# Side-chain swaps in a minibinder against a Bacteroidota hemoglobin

The site on this Bacteroidota hemoglobin posed a problem of mixed chemistry: aromatic and aliphatic side chains lay among polar and charged ones, so a binder had to cover nonpolar surface without stranding hydrogen-bonding groups. All structures and binding effects described here were computed, and no binder was made or tested.

Target sequence: MTLSEIDTVQQSLRSLAVTDRAAMGAVFYDKLFTDHPNLRRMFPVDMTLQHQKLVDMLFSIVAHLDKADNFRPLLIAMGKRHLVYGVKPFHYRMVGSALLFMLQQFLKNDYTRETKQAWLACLEEVSEIMQHGKTGE

Starting binder sequence: SSEAAAIVAFFALAYIENGYGEEAEEFLKSALKNAKEEGDEELYRILLKMRDEVRKVRKEREEKEKKQ

This is the structural model for those sequences.
Amino acid sequence: MTLSEIDTVQQSLRSLAVTDRAAMGAVFYDKLFTDHPNLRRMFPVDMTLQHQKLVDMLFSIVAHLDKADNFRPLLIAMGKRHLVYGVKPFHYRMVGSALLFMLQQFLKNDYTRETKQAWLACLEEVSEIMQHGKTGE
Amino acid sequence: SSEAAAIVAFFALAYIENGYGEEAEEFLKSALKNAKEEGDEELYRILLKMRDEVRKVRKEREEKEKKQ
């Protein structure tokens, strides 16, 4: 990611600072289950706890993009655990697609082509670190 | 199915690595109940292993956070 892309993504976080994170999480999971209906039965009937914590995780990772020492070890550890249970590139793409949809819905007119491309670069880098265990550049 | 296990792992293990141990265990509790109700024995066994790992990580993290 470029410094400009990091700044753009972090600016998106600031514009969403007053937005209801539980509502954002609800949009994410609704999209995920719409695209992949067979998954719904595996998740809690009451998703209230999960809605906000998903968004809290995303915001925490993004807030540290300029400080690789803080987030890369976390992402590597998550990716290693995922491999044990058969998590594949396809699963990262499923989640990424639902995250982008969520961001589009809540950023609205701020979801410009530049902002979308910066978020795509962010999600790709996070996914690459998790899948391949690469430490910083 | 193996697809269901991978998705549950995606979220539960992300929660535990981010310090959301209660959320990870509640998620796995629900997934275990659903796997048992559907009679998916293979998924149930995988989810039990995953819960044991989550509980171990949670305990280790709590012990570290009680450091000096």
């Amino acid at each position: 990611m470029t410094l400009s892309e990091i700044d753009t993504v972090q600016q998106s976080l600031r514009s969403l600072a007053v937005t209801d994170r539980a509502a954002m999480g609800a949009v994410f999971y609704d999209k995920l289950f719409t695209d992949h209906p067979n998954l719904r039965r595996m998740f809690p009937v009451d998703m209230t706890l999960q809605h906000q914590k998903l968004v809290d995780m995303l915001f925490s990772i993004v807030a540290h993009l300029d400080k690789a020492d803080n987030f890369r070890p976390l992402l590597i550890a998550m990716g290693k655990r995922h491999l044990v249970y058969g998590v594949k590139p396809f699963h990262y793409r499923m989640v990424g697609s639902a995250l982008l949809f969520m961001l589009q819905q809540f950023l609205k007119n701020d979801y410009t082509r530049e902002t979308k491309q910066a978020w795509l670069a962010c999600l790709e880098e996070v996914s690459e670190i998790m899948q391949h265990g690469k430490t910083g550049e | 199915s193996s697809e269901a296990a991978a998705i549950v792992a995606f979220f539960a293990l992300a929660y535990i690595e981010n310090g959301y141990g209660e959320e990870a265990e509640e998620f796995l509790k629900s997934a275990l109940k659903n796997a048992k109700e559907e009679g998916d024995e293979e998924l149930y066994r995988i989810l039990l292993k995953m819960r044991d790992e989550v509980r171990k990580v949670r305990k280790e993290r709590e012990e570290k956070e009680k450091k000096q």

The three-helix, 68-residue starting binder was the first template. Each mutant was compared with the current template, the best design up to that point.

## p.Tyr15Ser

The p.Tyr15Ser mutant was a poorer predicted binder. In helix 1, Tyr15 had hydrogen-bonded to target Tyr29 and the Gln50 backbone while lying against Gln50, Lys53 and Met57. Serine only grazed Met57, apparently too short to fill the space or reach either bonding partner.

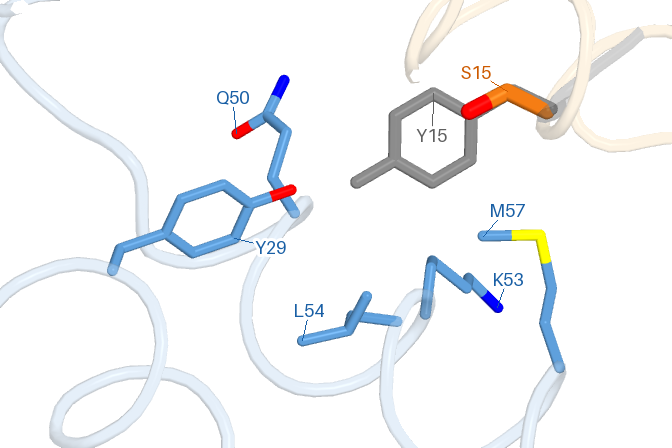
The p.Tyr15Ser swap, with the old side chain gray, the new one orange, and target Tyr29, Gln50, Lys53 and Met57 blue. Only one of the repeated predictions is pictured each time, with dashes for its possible hydrogen bonds; the discussion ignores those that don't recur across predictions.

## p.Ala9Ile/p.Phe10Asn

With p.Ala9Ile/p.Phe10Asn, computed binding was essentially unchanged, and the template stayed. In helix 1, Ile9 touched target Tyr85 as alanine had. Asn10 lost the ring's contacts with target His91, Tyr92 and Val95 but added a hydrogen bond to His82, which may have compensated.

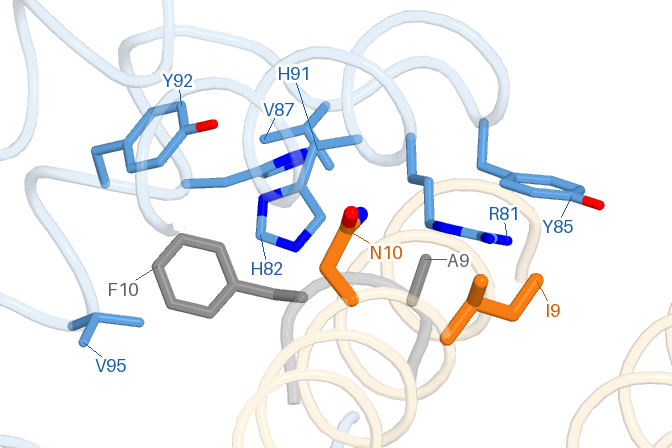
The p.Ala9Ile/p.Phe10Asn swaps with target His82, Tyr85, His91, Tyr92 and Val95.

## p.Glu3Phe/p.Phe11Ser

Computed binding went down sharply with p.Glu3Phe/p.Phe11Ser, and the binder could not be placed reliably. Both positions lay in helix 1: Glu3 had hydrogen-bonded to target His91, and Phe11 had nestled among target Phe28, Tyr29, Leu32, Phe43, Leu54 and Val95. Emptying that hydrophobic pocket was the likelier cause, though neither swap was tried alone.

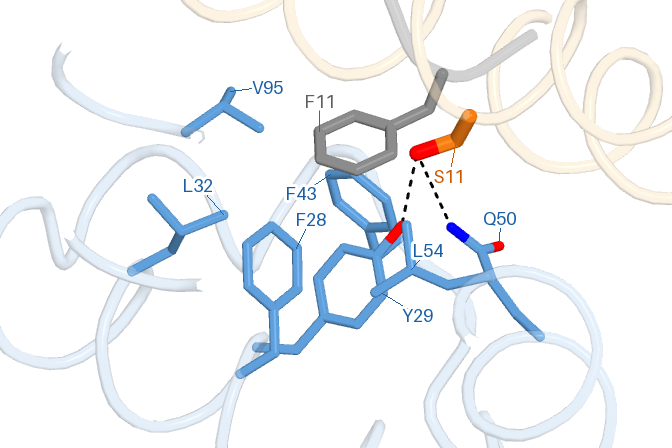
The p.Phe11Ser swap with target Phe28, Tyr29, Leu32, Phe43, Leu54 and Val95.

## p.Glu17Asp/p.Met50Val

The p.Glu17Asp/p.Met50Val mutant matched the template in predicted binding and did not replace it. The shorter Asp17 in helix 1 lost contact with target Ala77 but kept the salt bridge to Arg81, while Val50 in helix 3 still touched target Tyr85. Preserving those interactions seemed sufficient.

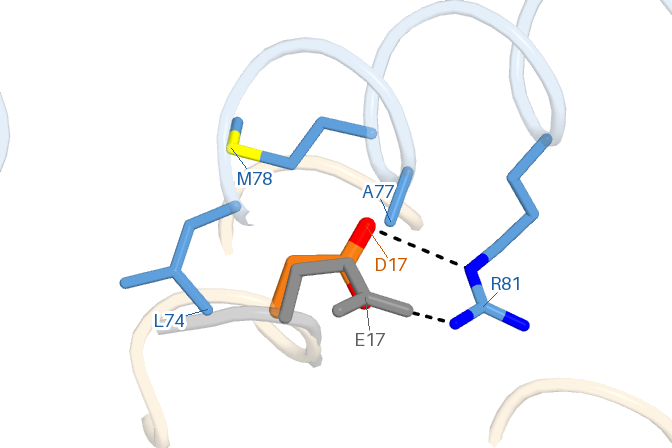
The p.Glu17Asp swap with target Ala77, Met78 and Arg81.

## p.Ala14Ser

The p.Ala14Ser swap gave a better predicted binder, which became the template. This helix 1 residue kept its contact with target Met57 and gained a hydrogen bond to His82. The hydroxyl probably helped by satisfying a polar group while adding little bulk.

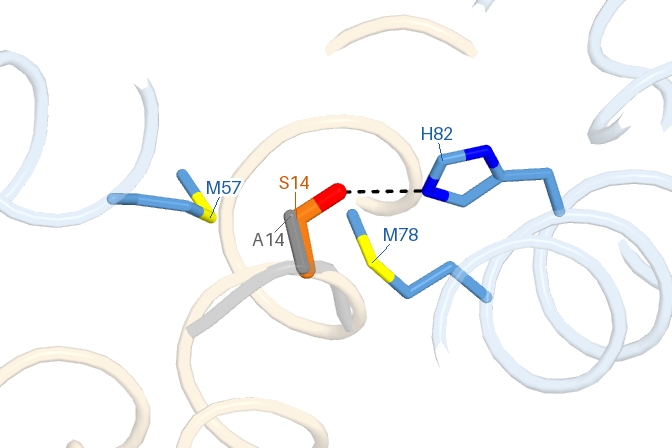
The p.Ala14Ser swap with target Met57, Met78 and His82.

## p.Phe27Lys

After p.Phe27Lys, computed binding went down steeply. In helix 2, Phe27 had rested on target Phe43 and Pro44. Lysine kept Phe43, lost Pro44 and hydrogen-bonded to target Gln50, but that bond probably could not repay the cost of placing a charge beside nonpolar surface.

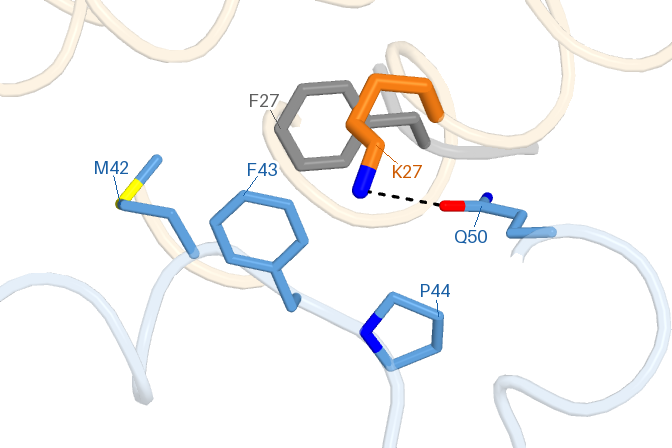
The p.Phe27Lys swap with target Phe43, Pro44 and Gln50.

## p.Tyr15Phe

Predicted binding held steady with p.Tyr15Phe, and the template kept its tyrosine. Phenylalanine gave up the hydrogen bonds to target Tyr29 and Gln50 but retained the ring's contacts and added Leu54. On this template, the ring appeared to be enough.

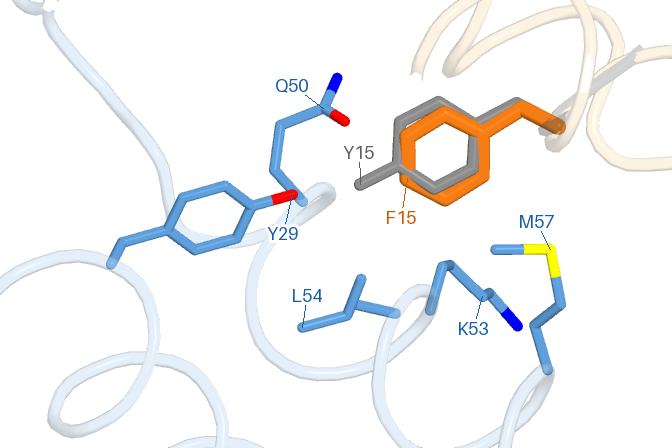
The p.Tyr15Phe swap with target Tyr29, Gln50, Lys53, Leu54 and Met57.

## p.Ser14Glu

The p.Ser14Glu mutant was a far poorer predicted binder, with no dependable bound structure. Serine had fitted against target Met57 and His82. Glutamate was presumably too long for this space, and its charge costly to bury.

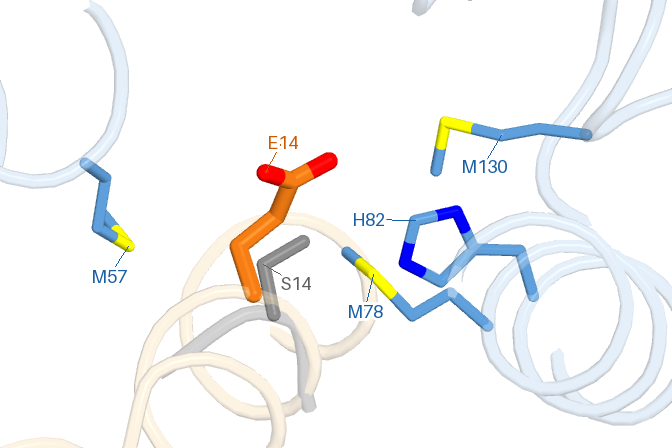
The p.Ser14Glu swap with target Met57, Met78 and His82.

## p.Phe10Arg

Computed binding also went far down with p.Phe10Arg, leaving the binder's placement uncertain. Phe10 had lain against target His82, Val87, Tyr92 and Val95. Since asparagine had been tolerated in a double mutant, arginine's length and charge were likelier problems than polarity itself.

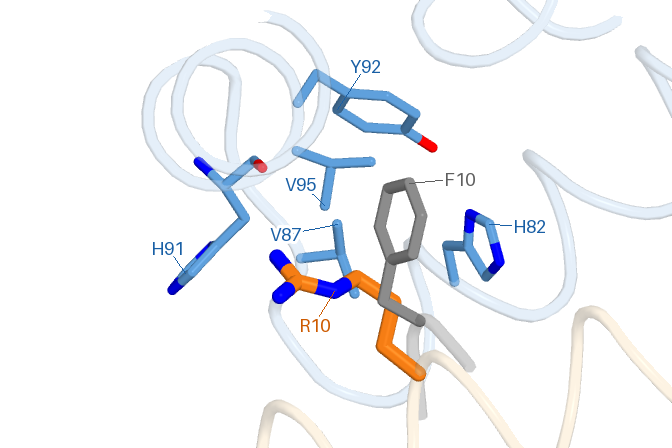
The p.Phe10Arg mutant laid onto the template's pose, with target His82, Val87, Tyr92 and Val95.

## p.Val8Ala/p.Glu23Asp

Combining p.Val8Ala/p.Glu23Asp produced a much poorer predicted binder. Ala8 in helix 1 scarcely reached target Met42, which valine had covered. Asp23 in helix 2 kept target Lys53 but lost Leu49 and a backbone hydrogen bond to Gln50. Binder Tyr15 also lost both its hydrogen bonds, suggesting a wider disturbance that could not be assigned to either swap.

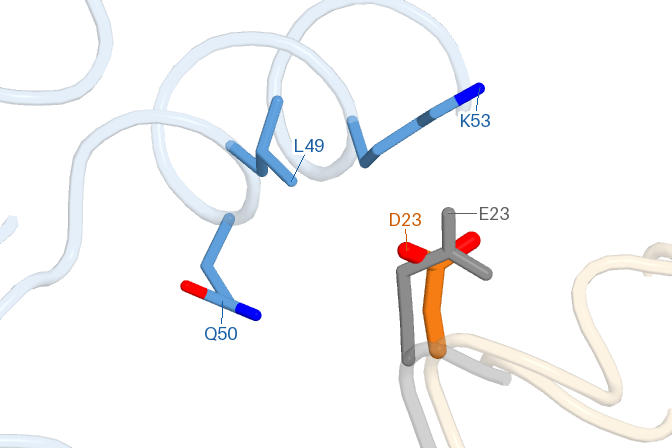
The p.Glu23Asp swap with target Leu49, Gln50 and Lys53.

## p.Glu23Thr/p.Asn34Gln

Computed binding went up with p.Glu23Thr/p.Asn34Gln, and both helix 2 swaps entered the template. Thr23 kept glutamate's interactions and added packing against target Gln50, to which binder Glu26 now hydrogen-bonded. Gln34 touched target Arg41 and Met42 as asparagine had. A closer fit around Gln50 was a plausible explanation, but the swaps were not separated.

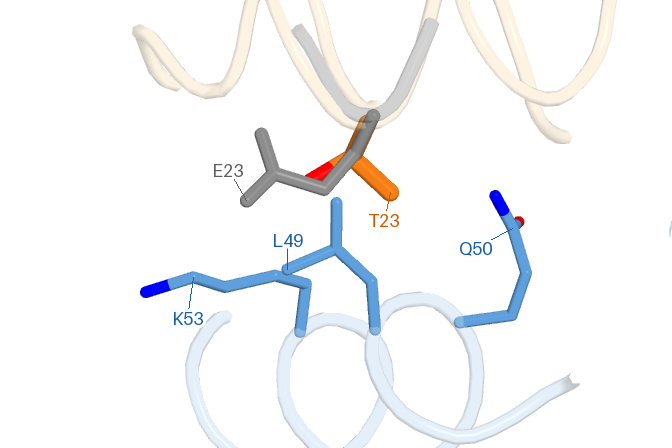
The p.Glu23Thr swap with target Leu49, Gln50 and Lys53.

## p.Tyr15Phe

On the updated template, p.Tyr15Phe made a far poorer predicted binder. The hydrogen bonds to target Tyr29 and Gln50 disappeared as before, but the ring gained nothing, since tyrosine already touched Leu54. Binder Glu22 and Thr23 also lost target Leu49, and Thr23 its bond to Gln50. The hydroxyl's value thus seemed to depend on the surrounding residues.

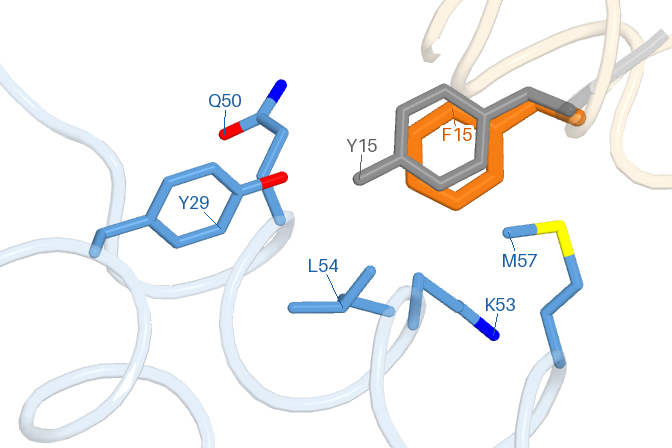
The p.Tyr15Phe swap with target Tyr29, Gln50, Lys53, Leu54 and Met57.

## p.Ile7Ala

A large drop in computed binding followed p.Ile7Ala. In helix 1, isoleucine had spanned target Leu39, Phe43, His91 and Met94, whereas alanine reached only Leu39 and Phe43. The smaller side chain probably left a gap in a largely hydrophobic patch.

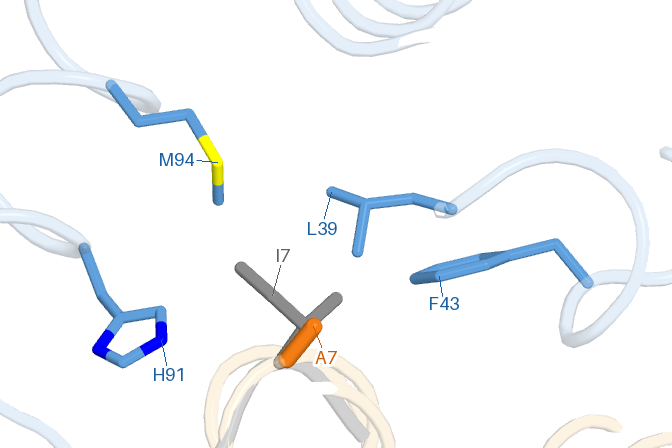
The p.Ile7Ala swap with target Leu39, Phe43, His91 and Met94.

## p.Lys49Ser

The p.Lys49Ser mutant was a poorer predicted binder. In helix 3, lysine had only brushed target Val84 and Tyr85, while serine hydrogen-bonded to Tyr85. These local contacts did not explain the decline, although distant contacts involving binder Glu22, Thr23 and Glu26 were lost.

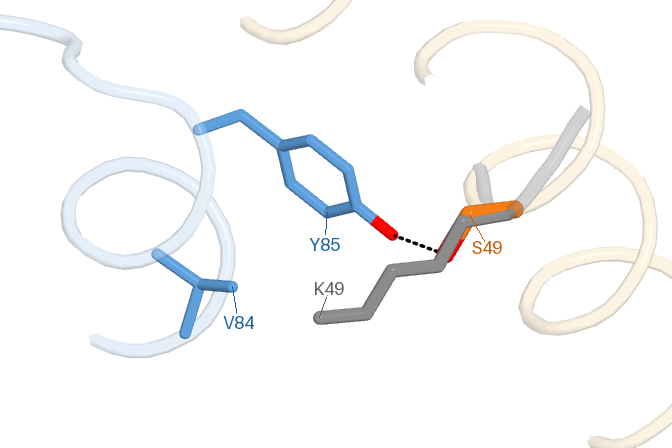
The p.Lys49Ser swap with target Val84 and Tyr85.

## p.Ser14Ala/p.Ser30Glu

With p.Ser14Ala/p.Ser30Glu, computed binding went down a long way. Ala14 gave up the hydrogen bond to target His82. Glu30 in helix 2 still touched target Pro44 but lost serine's bonds to the Met42 and Phe43 backbone. The earlier gain from Ser14 implicated its reversal, while the share due to Glu30 remained unknown.

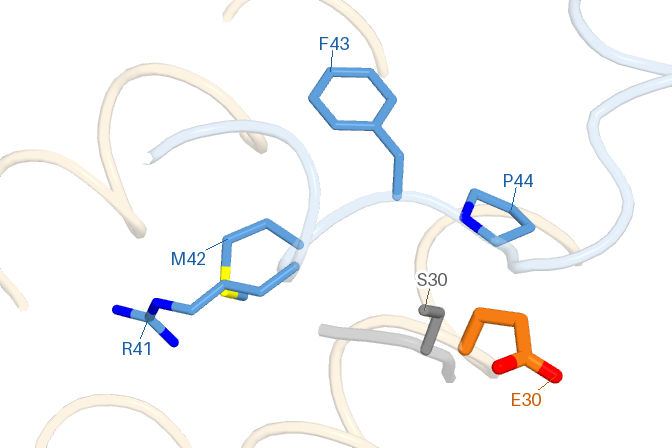
The p.Ser30Glu swap with target Met42, Phe43 and Pro44.

## p.Ala4Leu/p.Asn18Phe/p.Phe27Leu

The p.Ala4Leu/p.Asn18Phe/p.Phe27Leu mutant was a better predicted binder and became the template. In helix 1, Leu4 reached target Leu39 as well as Met42, and Phe18 extended asparagine's contacts with target Met57 and Leu74 to Ser60, Ile61, Phe71 and Met78. Leu27 lost target Met42 but stayed on Phe43, without the charge lysine had brought. Greater hydrophobic burial probably helped, though no single swap could be credited.

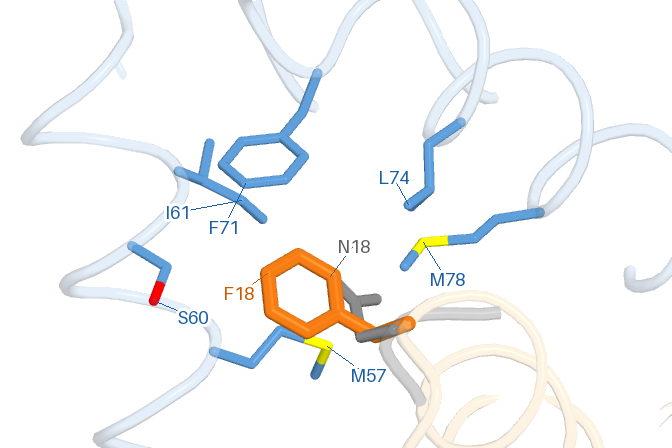
The p.Asn18Phe swap with target Met57, Ser60, Ile61, Phe71, Leu74 and Met78.

## p.Val8Lys/p.Glu17Asp/p.Leu43Trp

Computed binding went down heavily with p.Val8Lys/p.Glu17Asp/p.Leu43Trp. Lys8 hydrogen-bonded to the target Met42 backbone but put a charge beside Met42 and Phe43. Asp17 kept the salt bridge to target Arg81 while losing Leu74 and Ala77. In helix 3, Trp43 made no stable target contact where leucine had grazed Met42. The earlier tolerance of Asp17 pointed toward the other swaps, but only weakly, because the template had changed.

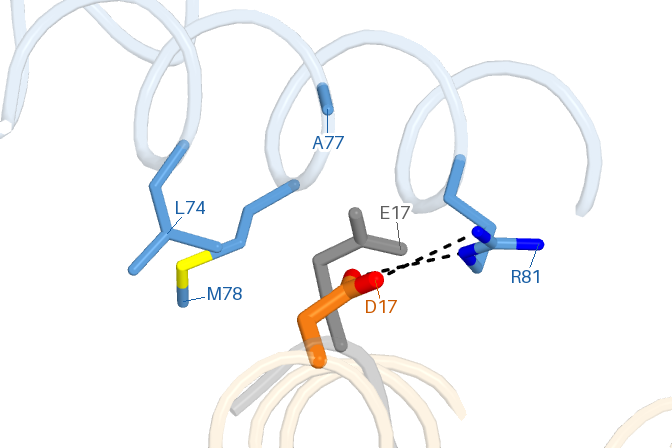
The p.Glu17Asp swap with target Leu74, Ala77, Met78 and Arg81.

## The final design

The best design carried p.Ala4Leu/p.Ala14Ser/p.Asn18Phe/p.Glu23Thr/p.Phe27Leu/p.Asn34Gln. It was a far better predicted binder than the starting design, with a confidently modelled interface.

Final binder sequence: SSELAAIVAFFALSYIEFGYGETAEELLKSALKQAKEEGDEELYRILLKMRDEVRKVRKEREEKEKKQ

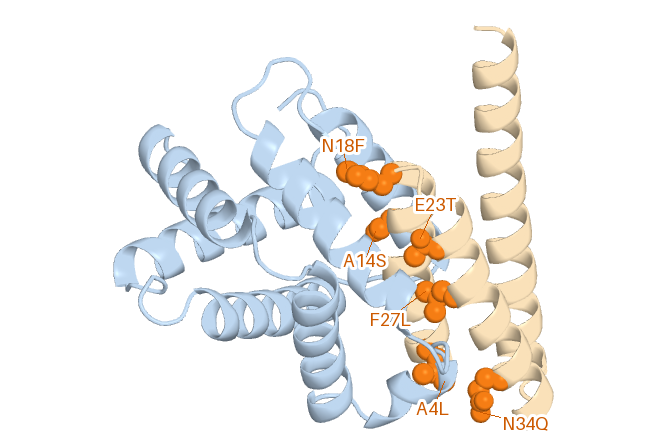
The final complex, with the target pale blue, the binder pale orange and side chains differing from the start as orange spheres.

## What the predictions favored

Helix 1 carried the core of the interface. The predictions favored substantial nonpolar side chains at binder positions 7 and 11, around target Phe43. They also favored Phe18 near target Leu74 and Met78, and Leu4 near Leu39, although these arrived together with Leu27. Position 10 accepted phenylalanine or, in one double mutant, asparagine.

Polar groups were favored where they met a partner: binder Ser14 at target His82, Tyr15 at target Tyr29 and Gln50, and probably Ser30 at the Met42 and Phe43 backbone. An acid at binder position 17 paired with target Arg81, while helix 2 was best served by the design with Thr23 beside target Gln50 and a nonpolar residue at position 27.

The predictions disfavored long charged side chains at binder positions 10, 14 and 27, and possibly 8, as well as small ones at 7, 15 and probably 11. An added hydrogen bond did not by itself ensure better computed binding, and a swap tolerated on one template could be costly on another.